# Fitting a minibinder to a Streptomyces DUF5753 protein

A protein surface that mixes oily side chains with charged and hydroxyl-bearing ones poses a chemical problem: a partner must displace water without stranding polar groups. Our target, a DUF5753 domain-containing protein from Streptomyces, presents such a surface to an 86-residue helical binder.

Target: MSTASMIAVEQAVPWPAVQRVERAAVRIDTVQVCLPPPAMCLPDFRSWAAHRMNRTPPAGRVYEVPEAVVHWYAPVSVLKRGCLAPGTDADRYMIAGQLRFMLWQIRRERLVFHLVPEPTADAGHLDGLTAYYEAGDADPLLVYDRLHEVTAVSPAYRTTAAGAFTEFERAALPDFTGAVMLRSHLNSVSPE

Starting binder: MRRRRKRYTKEDIEKIIKKIRKILKKLNKKFKNDEGEMDIVKEFAKVLNKAVDKAKYNSGKNEKSINRFFRYLKAFLEVLEFYYDL

A model of the two together, with the target as the first chain:
Amino acid sequence: MSTASMIAVEQAVPWPAVQRVERAAVRIDTVQVCLPPPAMCLPDFRSWAAHRMNRTPPAGRVYEVPEAVVHWYAPVSVLKRGCLAPGTDADRYMIAGQLRFMLWQIRRERLVFHLVPEPTADAGHLDGLTAYYEAGDADPLLVYDRLHEVTAVSPAYRTTAAGAFTEFERAALPDFTGAVMLRSHLNSVSPE
Amino acid sequence: MRRRRKRYTKEDIEKIIKKIRKILKKLNKKFKNDEGEMDIVKEFAKVLNKAVDKAKYNSGKNEKSINRFFRYLKAFLEVLEFYYDL
Repeated sequence: MSTASMIAVEQAVPWPAVQRVERAAVRIDTVQVCLPPPAMCLPDFRSWAAHRMNRTPPAGRVYEVPEAVVHWYAPVSVLKRGCLAPGTDADRYMIAGQLRFMLWQIRRERLVFHLVPEPTADAGHLDGLTAYYEAGDADPLLVYDRLHEVTAVSPAYRTTAAGAFTEFERAALPDFTGAVMLRSHLNSVSPE
Repeated sequence: MRRRRKRYTKEDIEKIIKKIRKILKKLNKKFKNDEGEMDIVKEFAKVLNKAVDKAKYNSGKNEKSINRFFRYLKAFLEVLEFYYDL
């Protein structure tokens, strides 16, 4: 058996367990390069986005705004390609509603949008990487939250995944840039 | 089989800084009488100046720091172009 064939198996996390960790967290860090943070997705947006991505809508995933502060790391391209970029005029209404909600959560200090430089090609497939921090616990729960499913980060990858957030925090542009970009994008996509 | 990553030079950095400063100059003129927008433009200018000063202090002594700084500046430029619809 070669060491190169040691393959991490991602185990699905049941929706009640996802809800439990979201409720218990005081901080949620997430890398999302095609979606807004799933914890900040409105129910209608979740269903619409899953359909647009040709995926099963996240049935059984209860919508509840977390008490945690959500730290969202993404390059500016998240607004240009993905579920926050309109393909049709009808998309603009759904996207505008989602953007208004996120801007409201920024004003409530429940969401911080960190703009980071575009990752280099094949940057370890970080999309969806999410860490839940409970109060007084330095050891976060690490998952891939891809909206339609949540899977646990394998033990073999845990140290690498934790290090990725340290690098994103170091590389991020100042916090005001995320809020400015969401406001600008809302103005651009809003129907007249 | 492994392909080399794009390497950026000090000339690439100087060129992109010049482009960013040109855009900021245009925005200063455009928003001269708009106090709210001018405050935002000033914050972008502060961010750029701090980043440039930090890079000069460190002297850019290795290729990793040059590439990281260029990629930071590229992200900065993309934010400005997107925010101001350039």

Every structure and outcome here is a computed prediction, untested at the bench. Each variant makes swaps in the current lead, initially the starting binder, and is judged against it.

## R to G at 68, Y to I at 72

Swapping R to G at position 68 and Y to I at position 72 is predicted to render the binder far less sticky. In the binder's third helix, R68 sits near the like-charged target R170, while Y72 rests against target L173. Any relief from repulsion may be outweighed by losing the ring or by glycine loosening the helix. The variant has no reliable placement to inspect.

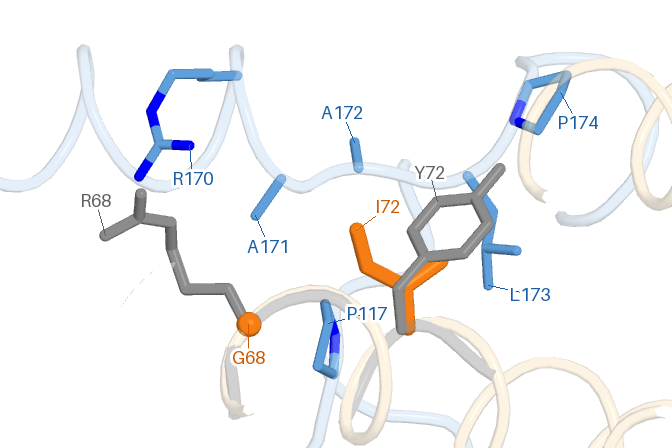
R to G at 68 and Y to I at 72 on the earlier pose near target R170 and L173, with old side chains gray, new ones orange and target residues blue. Each close-up shows one of several predicted models, with close polar atoms joined by dashes; the text goes by what most predictions agree on, which may be fewer bonds.

## E to P at 37, Y to Q at 72, F to D at 82, Y to N at 83

Put simply, these swaps make the modelled binder stick far less tightly. Binder E37 has no lasting contact, but the three lost rings do: Y72 meets target L173, F82 nestles among target V76, L79, K80, M181 and H185, and Y83 covers target V180, M181 and S184. Polar replacements probably suit this largely oily surface poorly, though no clear bound arrangement emerges.

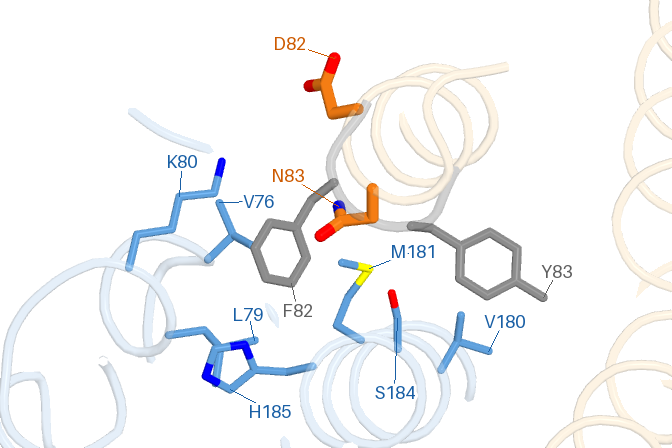
F to D at 82 and Y to N at 83 near target L79, V180 and M181.

## R to Q at 5, E to W at 43, F to Q at 44, F to M at 82

With these swaps, the binder may well bind far less avidly, the prediction says. Binder R5 only grazes target T120, whereas E43 and F44, in the second helix, lean on target F176. Losing the ring at 44 or 82 could cost nonpolar contact, but the new pose is uncertain and no swap is isolated.

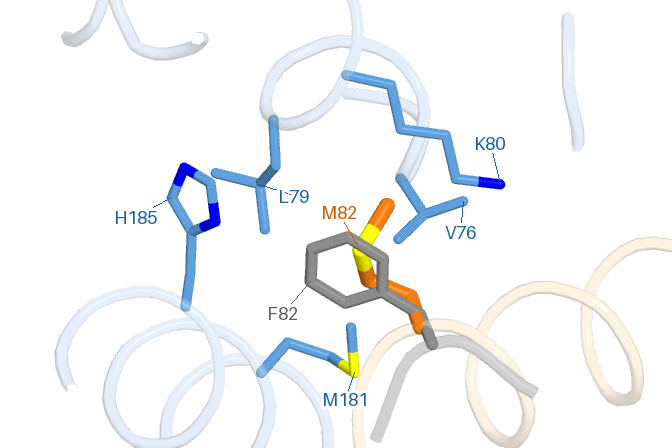
F to M at 82 on the earlier pose near target L79, M181 and H185.

## V to P at 47, F to M at 76, V to I at 79, F to Y at 82

What happens to predicted binding with these swaps is that it goes down. Binder V47 normally touches target P174 and F176, while binder F76 and V79 share target L173. Proline may distort the second helix, and tyrosine brings a hydroxyl into the oily surroundings of position 82. Without a dependable pose, both explanations remain guesses.

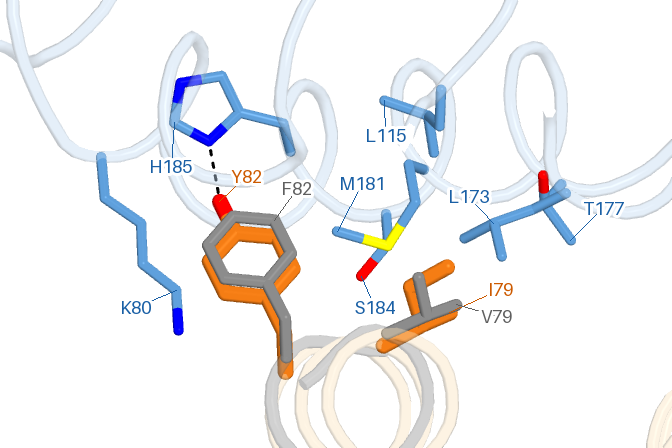
F to Y at 82 and V to I at 79 near target K80, L173 and M181.

## I to H at 40, F to T at 44

Swapping I to H at position 40 and F to T at position 44 renders the binder far less sticky in the model, with no settled placement. Binder I40 merely brushes target V180, so the likelier cost is trading the ring against target F176 for a small, polar threonine.

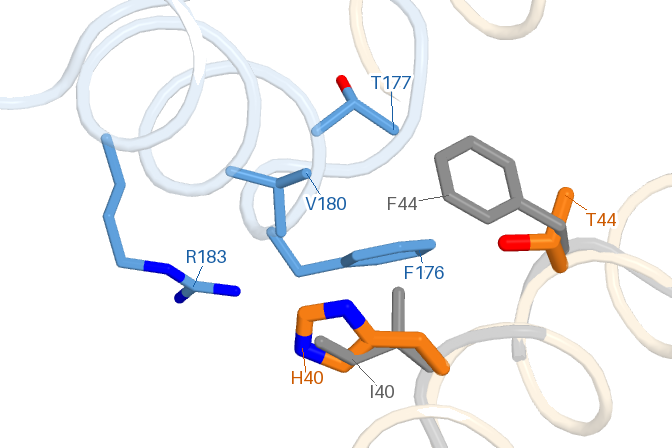
I to H at 40 and F to T at 44 on the earlier pose near target F176 and V180.

## M to L at 1, F to W at 44

Put simply, M to L at position 1 and F to W at position 44 are predicted to make the binder stick far more tightly. Position 1 has no lasting contact either way, which points to the tryptophan. Where F44 met target F176, W44 spreads across target T177, V180 and M181, plausibly burying more oily surface.

The binder also shifts: its E37 reaches target N187 and its I40 meets target R183 and S184, while its E43 and V47 release target F176 and P174, respectively. This variant becomes the current lead.

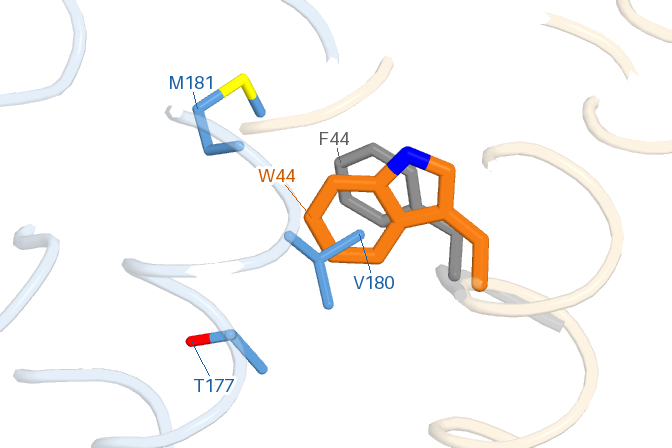
F to W at 44 near target T177, V180 and M181, with the old binder overlaid on the new pose.

## I to K at 40, F to I at 76

With I to K at position 40 and F to I at position 76, the binder is expected to bind far less avidly. It adopts a different pose, in which K40 loses isoleucine's hold on target R183 and S184, and I76 scarcely reaches target L173. Repulsion between lysine and target R183 may contribute, as may the shorter, branched side chain at 76.

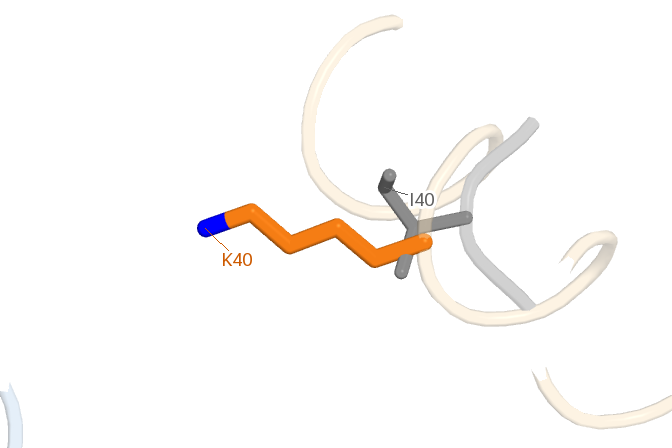
I to K at 40, with the old binder overlaid on the new pose.

## L to N at 86

With L to N at position 86, computed binding goes up. The binder's terminal leucine has no steady partner, but asparagine hydrogen-bonds to target S184 and rests against target S188. A polar end seems to suit these serines. As the pose shifts, binder W44 adds contact with target F176 and a hydrogen bond to target T177, while binder E37 and I40 give up their recent gains. The swap joins the current lead.

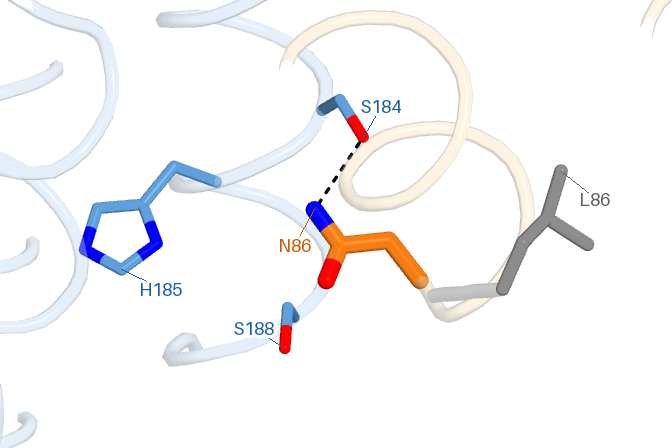
L to N at 86 near target S184, H185 and S188, with the old binder overlaid on the new pose.

## R to K at 2, W to T at 44, R to K at 68, Y to R at 83

These swaps render the modelled binder far less sticky, and its placement becomes unclear. The lysines preserve charge, so suspicion falls on losing binder W44 and Y83, which both cover target V180 and M181. Threonine is probably too small, and arginine brings charge to an oily patch.

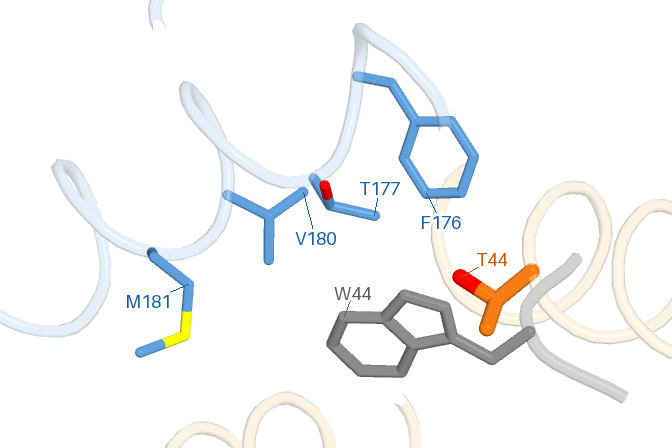
W to T at 44 near target F176, T177, V180 and M181.

## R to S at 3, E to R at 43, F to L at 76, V to A at 79

Put simply, these swaps make the binder stick more tightly in the prediction. Binder position 3 still lacks a partner, R43 keeps the contact with target F176, and L76 keeps target L173. Binder A79 retains target M181 but relinquishes target V76 and L173.

Elsewhere, binder E37 gains a salt bridge with target R183, though W44 loses its hydrogen bond. Smaller side chains may let the helices settle differently, but no single swap can take the credit. All four enter the current lead.

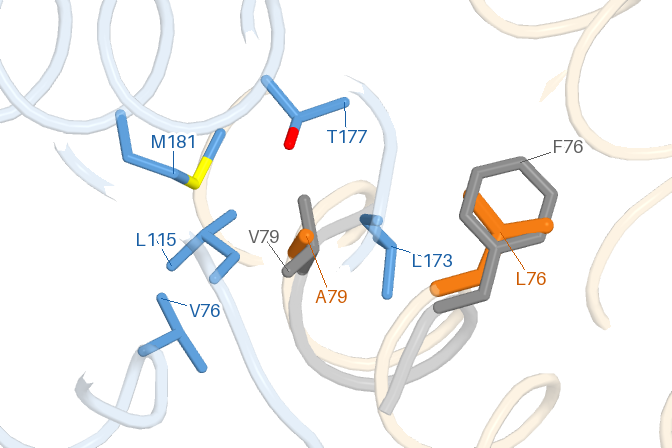
V to A at 79 and F to L at 76 near target V76, L173 and M181.

## A to V at 79, F to M at 82

With A to V at position 79 and F to M at position 82, the modelled binder may well bind much as before. Valine regains target V76 and L173, and methionine keeps most of the ring's neighbors, but the salt bridge to target R183 disappears. Gains and losses may cancel, and the current lead stands.

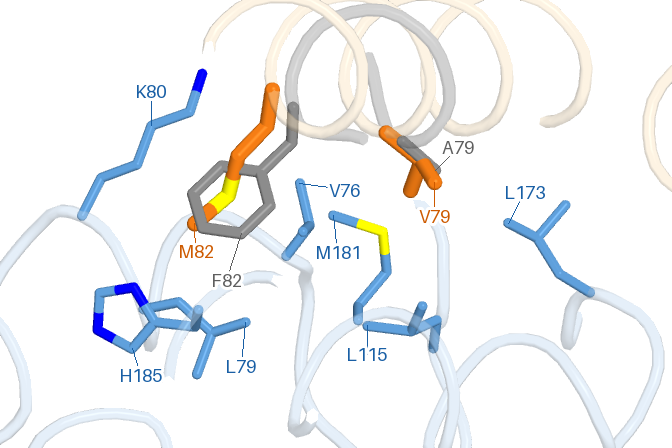
A to V at 79 and F to M at 82 near target V76, L173 and M181.

## L to I at 1, R to L at 68

What happens to predicted binding with L to I at position 1 and R to L at position 68 is that it stays about level. Neither new residue holds the target, and removing the like charge near target R170 brings no evident benefit. Neither swap is kept.

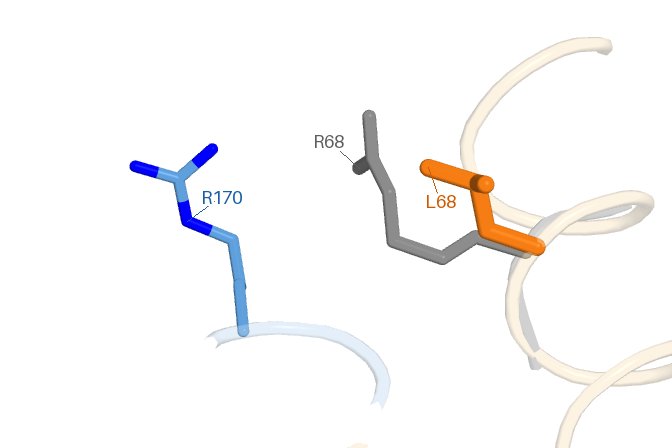
R to L at 68 near target R170.

## R to H at 71, F to M at 82, Y to F at 83, N to S at 86

In the model, these swaps leave the binder about as sticky as before. Binder H71 touches target P119, replacing arginine's contact with target P117 and hydrogen bond to the target E118 backbone. Binder M82 still meets target L79, M181 and H185, F83 keeps target V180, and S86 keeps target S184. Similar chemistry apparently suffices at those three positions, but the current lead is unchanged.

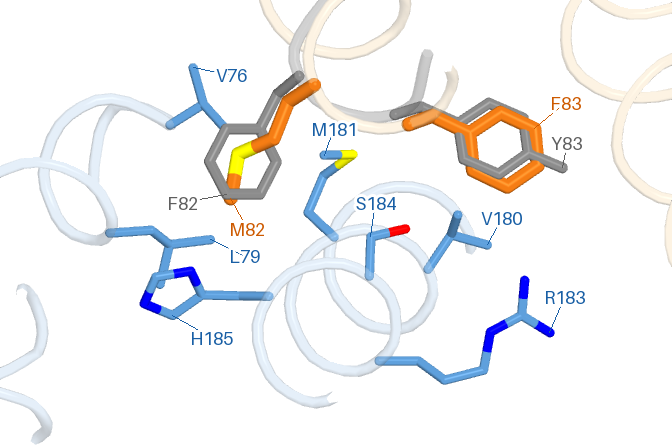
F to M at 82 and Y to F at 83 near target L79, V180 and M181.

## R to N at 71

Put simply, R to N at position 71 is predicted to make the binder stick much as before. Asparagine loses the hydrogen bond to target E118 and only skims target P117. Binder R68 gains a salt bridge with target E167, perhaps compensating. The swap is not carried forward.

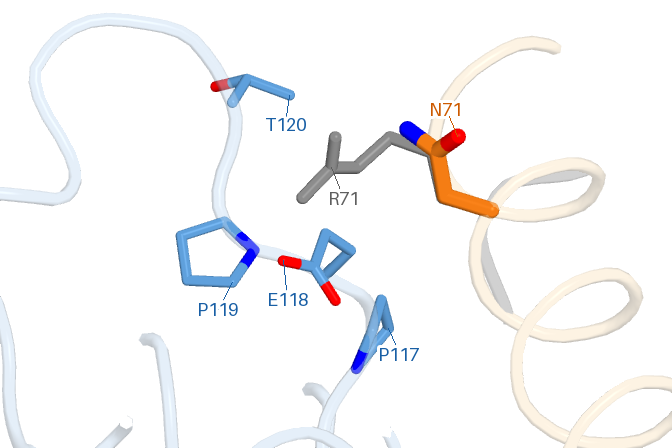
R to N at 71 near target P117, E118 and P119.

## R to L at 43, R to Q at 71

With R to L at position 43 and R to Q at position 71, the binder is expected to bind about as avidly. Leucine takes over against target F176, and glutamine keeps target P117 without the backbone hydrogen bond. Binder R68 again pairs with target E167. Neither replaced arginine appears essential, and the current lead stays.

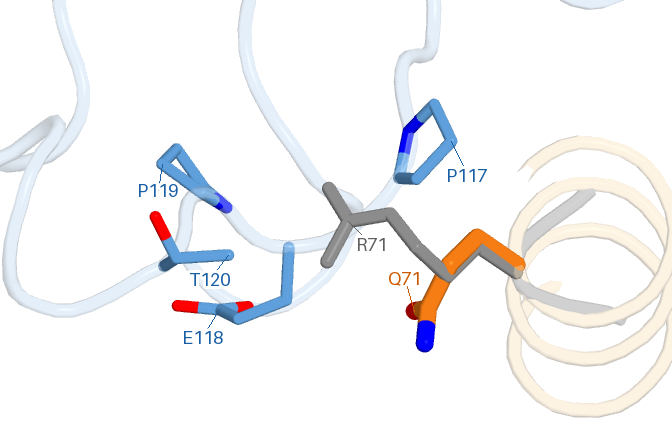
R to Q at 71 near target P117, E118 and P119.

## The resulting binder and what the target wants

The best design overall, predicted to bind far better than the start, carries M to L at position 1, R to S at 3, E to R at 43, F to W at 44, F to L at 76, V to A at 79 and L to N at 86.

Final binder: LRSRRKRYTKEDIEKIIKKIRKILKKLNKKFKNDEGEMDIVKRWAKVLNKAVDKAKYNSGKNEKSINRFFRYLKALLEALEFYYDN

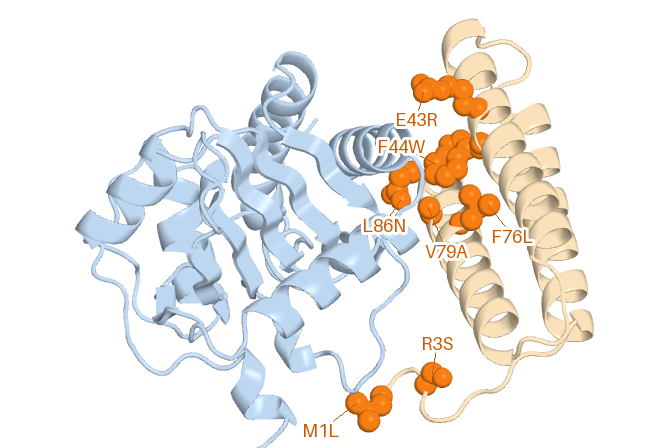
The final complex, with the target pale blue, the binder pale orange and side chains differing from the start as orange spheres.

The predictions favor a nonpolar center built from the binder's second and third helices. That means tryptophan at 44 over target F176, T177, V180 and M181, phenylalanine or methionine at 82 beside target L79 and H185, and an aromatic ring at 83 on target V180. Binder Y72 and L76 cover target L173, with alanine or valine at 79 against target M181.

At the rim, they favor a small polar residue at 86 near the target's serines, and the best design pairs binder E37 with target R183. Binder positions 43, 68 and 71 accept several chemistries.

They disfavor small or polar replacements at 44, charge at 40, 82 or 83, loss of the ring at 72, and proline or glycine within the helices. Each of these warnings comes from combined swaps, so the individual costs remain inferences.